The target is holo-[acyl-carrier-protein] synthase from Streptococcus thermophilus.

Target sequence: MIFGHGIDLQEISAVKKAYDRNPRFAKKVLTPKEWERFESLSGERQMSFLAGRWAGKEAFSKAWGTGIGAVGFKDIEILNNDKGAPVVTQSPFEGNVFISISHSGDFVQASVILEKNKR

Starting nanobody, numbered sequentially along its chain: QLQLQESGPGLVKPSETLSLTCTVSGGSNPLRNKYWGWIRQPPGKGLEWIGHIFFTGTANYNPSLENRVTISVDTSKNQFSLKLSSVTAADTAVYYCARVRLLRGGDFEVAVRGQGTLVTVSS

Folding the sequences together gives this model.
Amino acid sequence: MIFGHGIDLQEISAVKKAYDRNPRFAKKVLTPKEWERFESLSGERQMSFLAGRWAGKEAFSKAWGTGIGAVGFKDIEILNNDKGAPVVTQSPFEGNVFISISHSGDFVQASVILEKNKR
Amino acid sequence: QLQLQESGPGLVKPSETLSLTCTVSGGSNPLRNKYWGWIRQPPGKGLEWIGHIFFTGTANYNPSLENRVTISVDTSKNQFSLKLSSVTAADTAVYYCARVRLLRGGDFEVAVRGQGTLVTVSS
């Protein structure tokens, strides 16, 4: 049973502005494993990665209806599988979590579907 | 199925630190991807939420206690703990550890609770 669906759209340049004003922003959003990937990137790819993870975690909280605050950014971990697709590898949601992240120009969008296990 | 057991001293002197441990059993990696909490019930009063922690170590506390409380987790031992500093007689209560669950809208509920342990603060 689908429990919820959430989307979030982020402007990569706006995320870069926020990061430039306060680089600790990235450490507040990213888990240790996501941070390792972030540090291995540079320039536009680095900011696109950060924006994508931010959008994914916002979409997750919207899908649950909790808002960011009750679920923390670092409670959610989004890594890539062997084919390069984003997957949620850590989550407090009891069920299946599906995510898709798409980029176009200066924008990144994430979509999250939460599915409760059938009982 | 999860089982939770509180352990620690039942008597604590005023001004000292109350320290409790909850051991979780039931399956492989029983703490993973879950919130873990502490609640207490003073004599003749209702339940009071102390705080909770995600298995990765991020904790949230009742604002009335946050200056004195620390909750921590050790996933290698399947344990999480409570430390409450500078105790007084008002901290005498039955203390419960719990698995807690985040609800739609951002509230939490107790999913599984331990049997509880009485801690008395007395000279």

All structures and changes in binding described here are computed, not measured.

## Step 1: Arg104Ile

Arg104, in the nanobody's CDR3, rests against target Phe3 and hydrogen-bonds to its backbone. The predicted result of Arg104Ile is that binding deteriorates sharply. The variant cannot be placed reliably on the target, perhaps because an isoleucine side chain cannot supply that bond. The starting design remains the template, the best design so far.

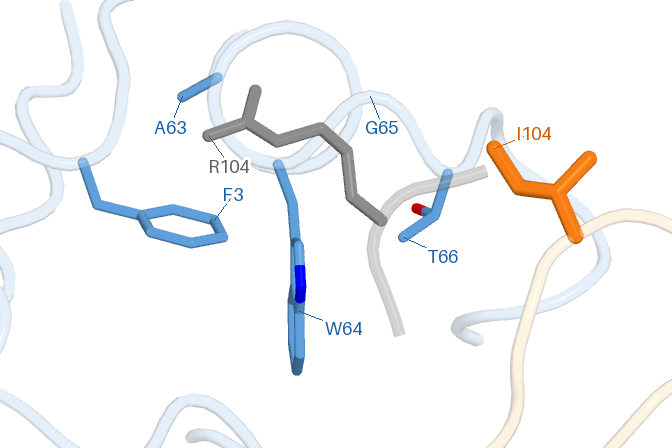
Arg104Ile laid onto the template's pose near target Phe3 and Trp64, with the old side chain gray, the new one orange and target residues blue. Each close-up shows one of several predicted models, with close polar atoms joined by dashes; the discussion ignores those that don't recur across predictions.

## Step 2: Thr56Ser

Thr56, in CDR2, only grazes target Gln90. Thr56Ser is predicted to be favorable for binding and is carried forward. Serine lightly touches target Lys74, Asp75 and Gln90. Removing a methyl group may ease the fit against this polar patch, though such faint contacts explain little.

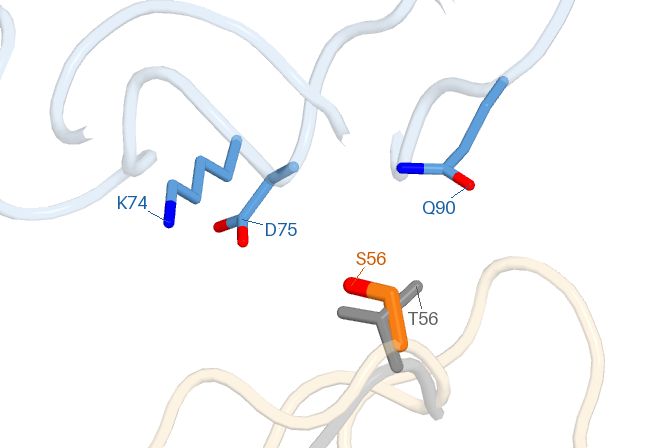
Thr56Ser beside target Lys74, Asp75 and Gln90.

## Step 3: Tyr35Ala

Tyr35, in CDR1, hydrogen-bonds to target Asp75 and packs against both it and target Pro92. Against the template, Tyr35Ala loses heavily on predicted binding and is discarded. No dependable bound arrangement emerges, probably because alanine lacks both the ring and the hydroxyl that make these contacts.

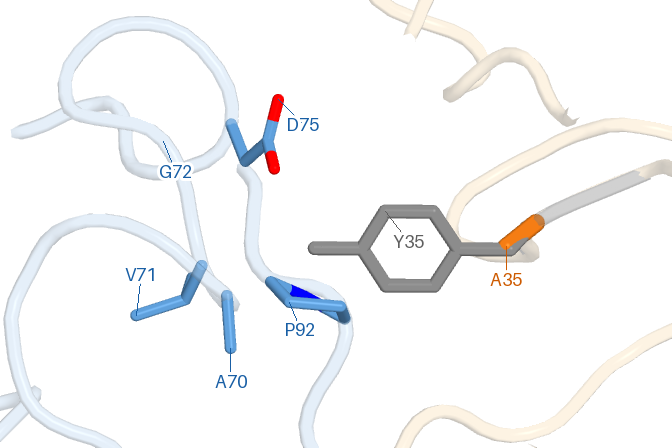
Tyr35Ala laid onto the template's pose near target Val71, Asp75 and Pro92.

## Step 4: Pro30Val, Lys34Arg, Asn60Ser and Leu102Ala

Pro30 and Lys34 in CDR1 and Asn60 in CDR2 make no lasting target contact, while Leu102 in CDR3 lies against target Trp64, Thr66, Ala70 and Val71. The combined variant shows a gain in computed affinity and becomes the template.

Arg34 forms a salt bridge with target Glu94, Ala102 retains only target Trp64, and the nanobody's Phe108 now meets target Ala70. Val30 and Ser60 stay unengaged. The new charge pair may help, but no single replacement can be credited.

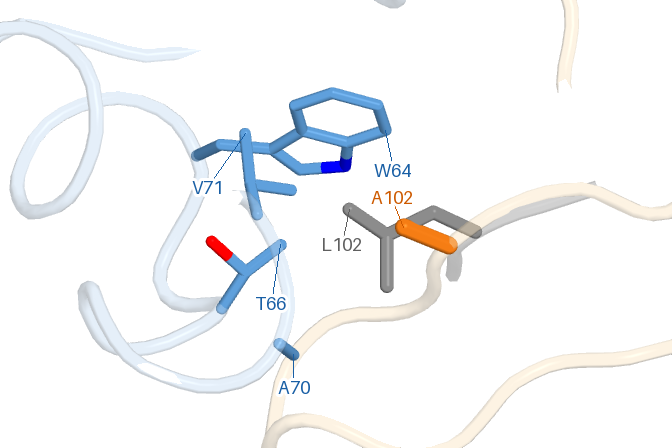
Leu102Ala among target Trp64, Thr66, Ala70 and Val71.

## Step 5: Tyr35Phe

Tyr35Phe keeps the ring that lies on target Pro92 and removes the hydroxyl that bonds to target Asp75. Applied to the template, it strongly disfavors modelled binding and is rejected.

The nanobody shifts, leaving Phe35 against target Val71 and Pro92. Its Ser56 and Thr58 now bond to target Asp75, while its Gly105 loses a backbone bond to target Gly65. The hydroxyl therefore seems to hold the wider interface in register.

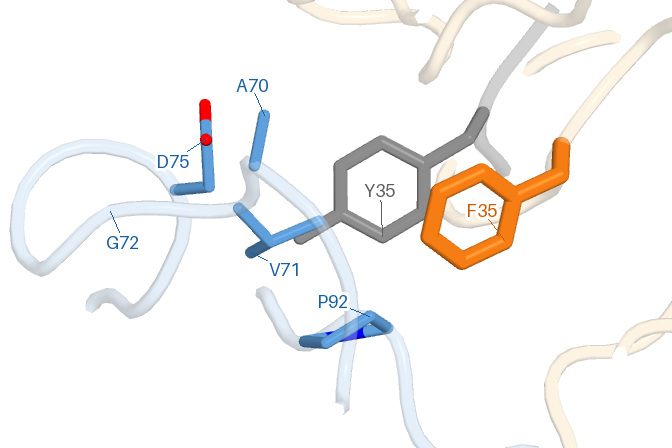
Tyr35Phe near target Val71, Asp75 and Pro92.

## Step 6: Phe108Val

Phe108, in CDR3, leans on target Ala70. With Phe108Val, predicted binding deteriorates, so phenylalanine stays. Valine makes no persistent contact and is probably too short to cover this small nonpolar spot.

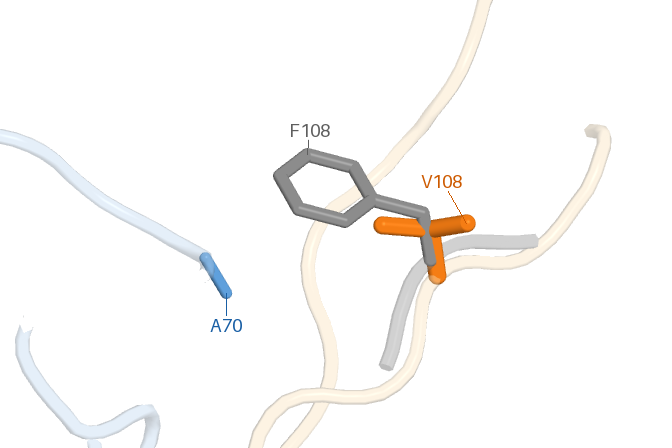
Phe108Val beside target Ala70.

## Step 7: Gly106His

Gly106, in CDR3, brushes target Gly65, Thr66 and Ala70. Gly106His is computed to be unfavorable for binding and is dropped. His106 gains a backbone-to-backbone hydrogen bond with target Thr66 and contact with target Gly67, so the contacts do not explain the loss. The loop may need glycine's conformational freedom.

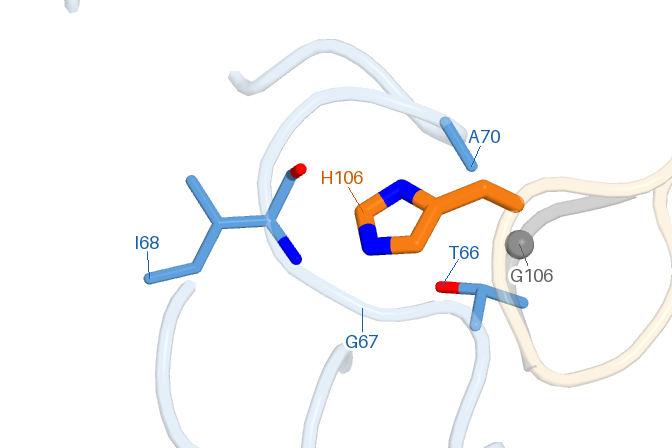
Gly106His near target Thr66, Gly67 and Ala70.

## Step 8: Thr58Arg

Thr58, in CDR2, scarcely reaches target Lys74 and Asp75. Against the template, Thr58Arg is expected to win on binding, and it is adopted. Arginine lies along target Asp75, forms a salt bridge with it and hydrogen-bonds to the backbone of target Ala70. Its length and positive charge plausibly let it engage oxygens that threonine cannot hold.

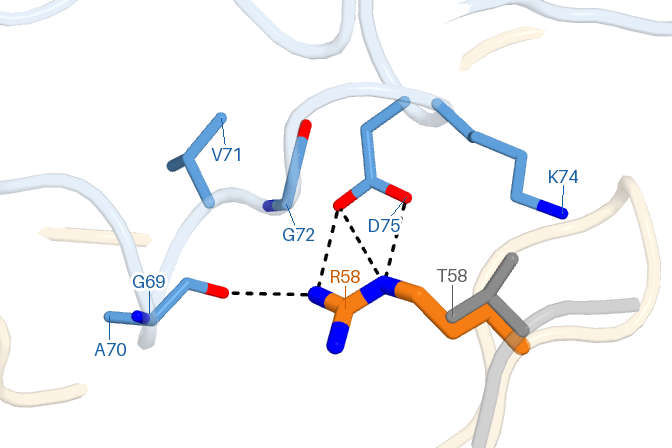
Thr58Arg near target Ala70, Lys74 and Asp75.

## Step 9: Arg34Lys, Arg58Thr, Ala102Pro and Leu103Ala

Arg34 now simply packs against target Glu94, and Arg58 links target Ala70 and Asp75. Ala102 touches target Trp64, while Leu103 skims target Trp64 and Thr66. The combined variant shows a large loss in predicted affinity and is set aside.

Lys34 disengages and Thr58 only grazes target Asp75. Pro102 meets target Trp64 and Val71, Ala103 brushes target Thr66, and the nanobody's Arg104 loses a bond to the backbone of target Trp64. Undoing step 8 probably contributes, though the other replacements may share the cost.

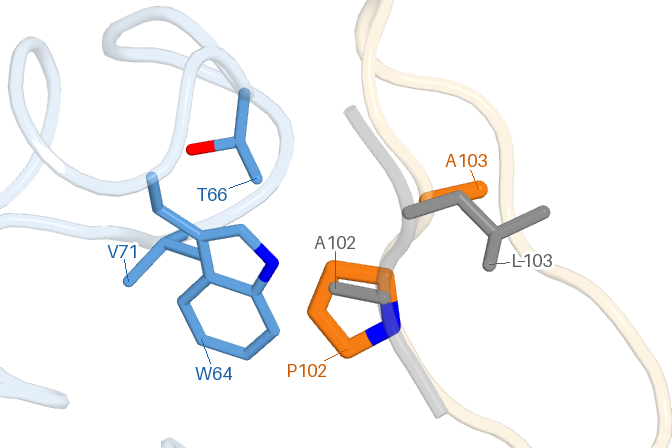
Ala102Pro and Leu103Ala near target Trp64, Thr66 and Val71.

## Step 10: Arg34Tyr

Arg34 rests against target Glu94. Applied to the template, Arg34Tyr is roughly neutral for predicted binding, and arginine is retained. Tyrosine packs against the same residue, suggesting that a large side chain can serve here without a positive charge.

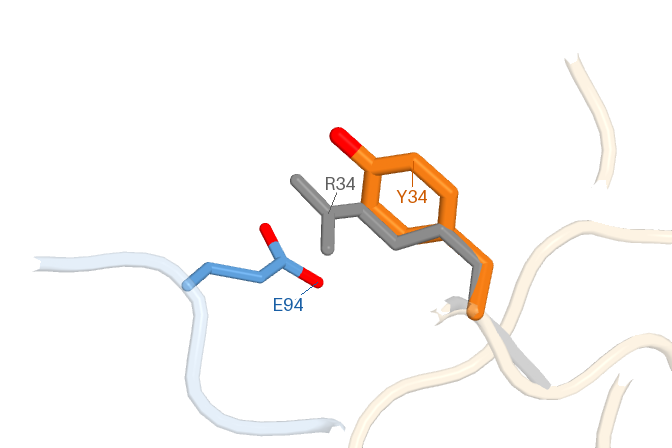
Arg34Tyr beside target Glu94.

## Step 11: Asn33Lys

Asn33, in CDR1, sits against target Ser91 and hydrogen-bonds to its backbone. With Asn33Lys, modelled binding deteriorates, and the template stands.

Lysine only skims target Thr89, Ser91 and Pro92. The neighboring Arg32 loses its bond to the backbone of target Thr89, although the nanobody's Gly106 gains one to target Thr66. A short amide seems to suit this close approach better than a long, charged chain.

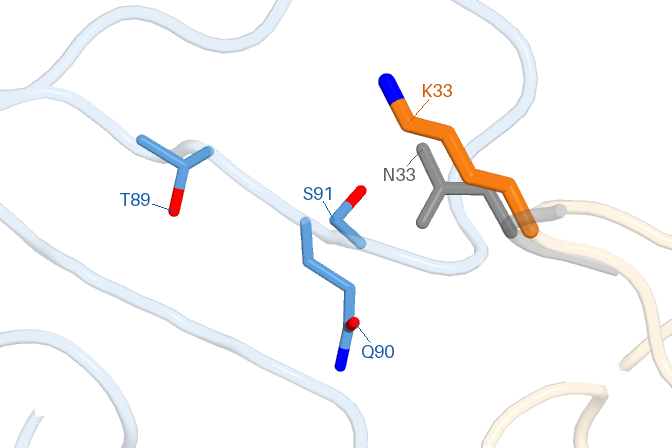
Asn33Lys near target Thr89, Gln90 and Ser91.

## Step 12: Tyr35Ile

Tyr35Ile puts a branched aliphatic side chain where tyrosine spans target Asp75 and Pro92. It is predicted to be highly unfavorable for binding and is not kept.

Isoleucine retains only target Pro92. The nanobody's Ser56 picks up a bond to target Asp75, but its Asn33, Arg34 and Arg104 each lose an interaction. As with alanine and phenylalanine, the missing hydroxyl is a likely cause.

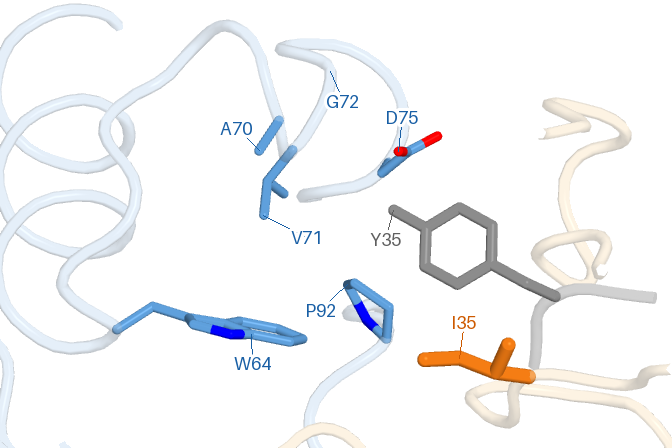
Tyr35Ile near target Trp64, Asp75 and Pro92.

## Step 13: Phe54Val

Phe54, in CDR2, covers target Asp75, Gln90 and Pro92. Against the template, Phe54Val loses by a wide margin on computed binding and is rejected. Valine misses target Gln90, and the nanobody's Tyr35 switches its hydrogen bond from target Asp75 to the backbone of target Ala70. The Phe54 ring may both fill the interface and keep the tyrosine in place.

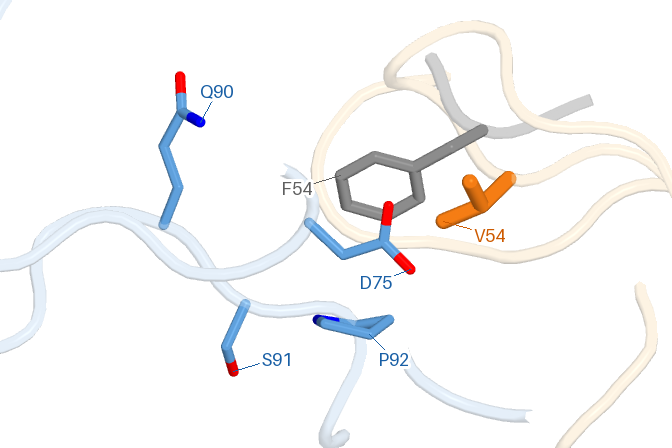
Phe54Val near target Asp75, Gln90 and Pro92.

## Step 14: Tyr35His, Arg58Phe, Arg99Gly and Gly106Arg

Tyr35 and Arg58 both hold target Asp75, Arg99 in CDR3 forms a salt bridge with target Glu94, and Gly106 brushes the loop around target Thr66. The combined variant shows a steep loss in predicted affinity and is discarded. It yields no trustworthy pose. Removing partners of both acidic residues is a plausible cause, but the individual effects cannot be separated.

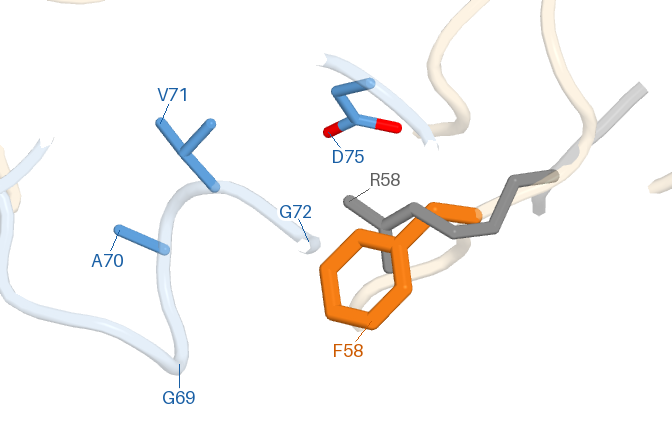
Arg58Phe near target Ala70, Gly72 and Asp75.

## Step 15: Arg32Asn, Phe54Leu, Phe55Gly and Arg101Tyr

Arg32 bonds to the backbone of target Thr89, Phe54 and Phe55 both contact target Gln90, and Arg101 forms a salt bridge with target Glu94. Applied to the template, these replacements strongly disfavor predicted binding, and none is kept.

Asn32 and Gly55 make no stable contact, and Leu54 holds only target Asp75. Tyr101 packs against target Trp64 and Glu94 and bonds to the latter's backbone. These gains apparently cannot offset the lost packing and polar contacts, although no one replacement can be blamed.

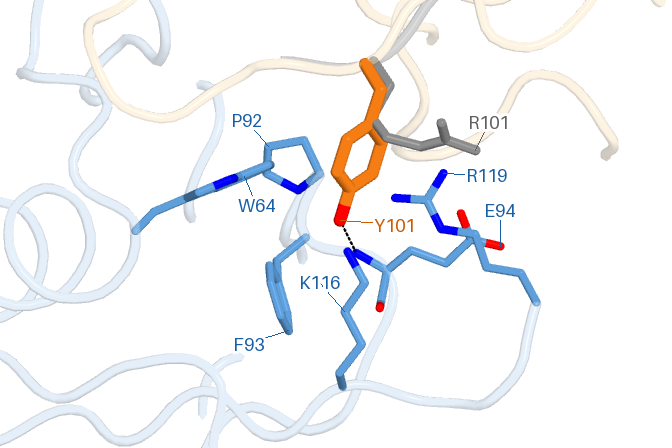
Arg101Tyr near target Trp64, Pro92 and Glu94.

## The resulting design

The best design is the template established in step 8, carrying Pro30Val, Lys34Arg, Thr56Ser, Thr58Arg, Asn60Ser and Leu102Ala. It is predicted to bind far better than the starting nanobody, and its interface is modelled with confidence.

Final sequence: QLQLQESGPGLVKPSETLSLTCTVSGGSNVLRNRYWGWIRQPPGKGLEWIGHIFFSGRASYNPSLENRVTISVDTSKNQFSLKLSSVTAADTAVYYCARVRALRGGDFEVAVRGQGTLVTVSS

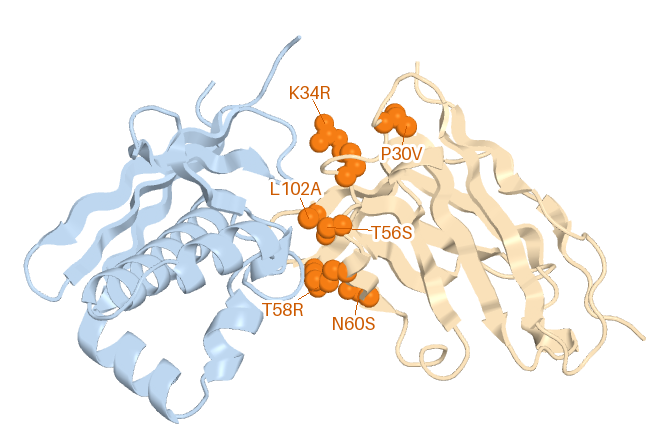
The final complex, with the target pale blue, the nanobody pale orange and side chains that differ from the start as orange spheres.

## What the target asks of a binder

The predictions favor a binder that engages target Asp75 and Glu94. Around the first, they favor tyrosine at binder position 35, a phenylalanine ring at 54, a small serine at 56 and a far-reaching arginine at 58. The second pairs with the binder's Arg99 and Arg101, neither tested alone, and accepts packing from either arginine or tyrosine at 34.

Elsewhere, the predictions favor side chains that hydrogen-bond to the target's backbone, notably the binder's Asn33 and Arg104, along with glycine at 106 and a large nonpolar group at 108. They argue against removing the Tyr35 hydroxyl, shrinking the rings at 54 or 108, or exchanging a backbone-bonding side chain for one without the matching reach and chemistry.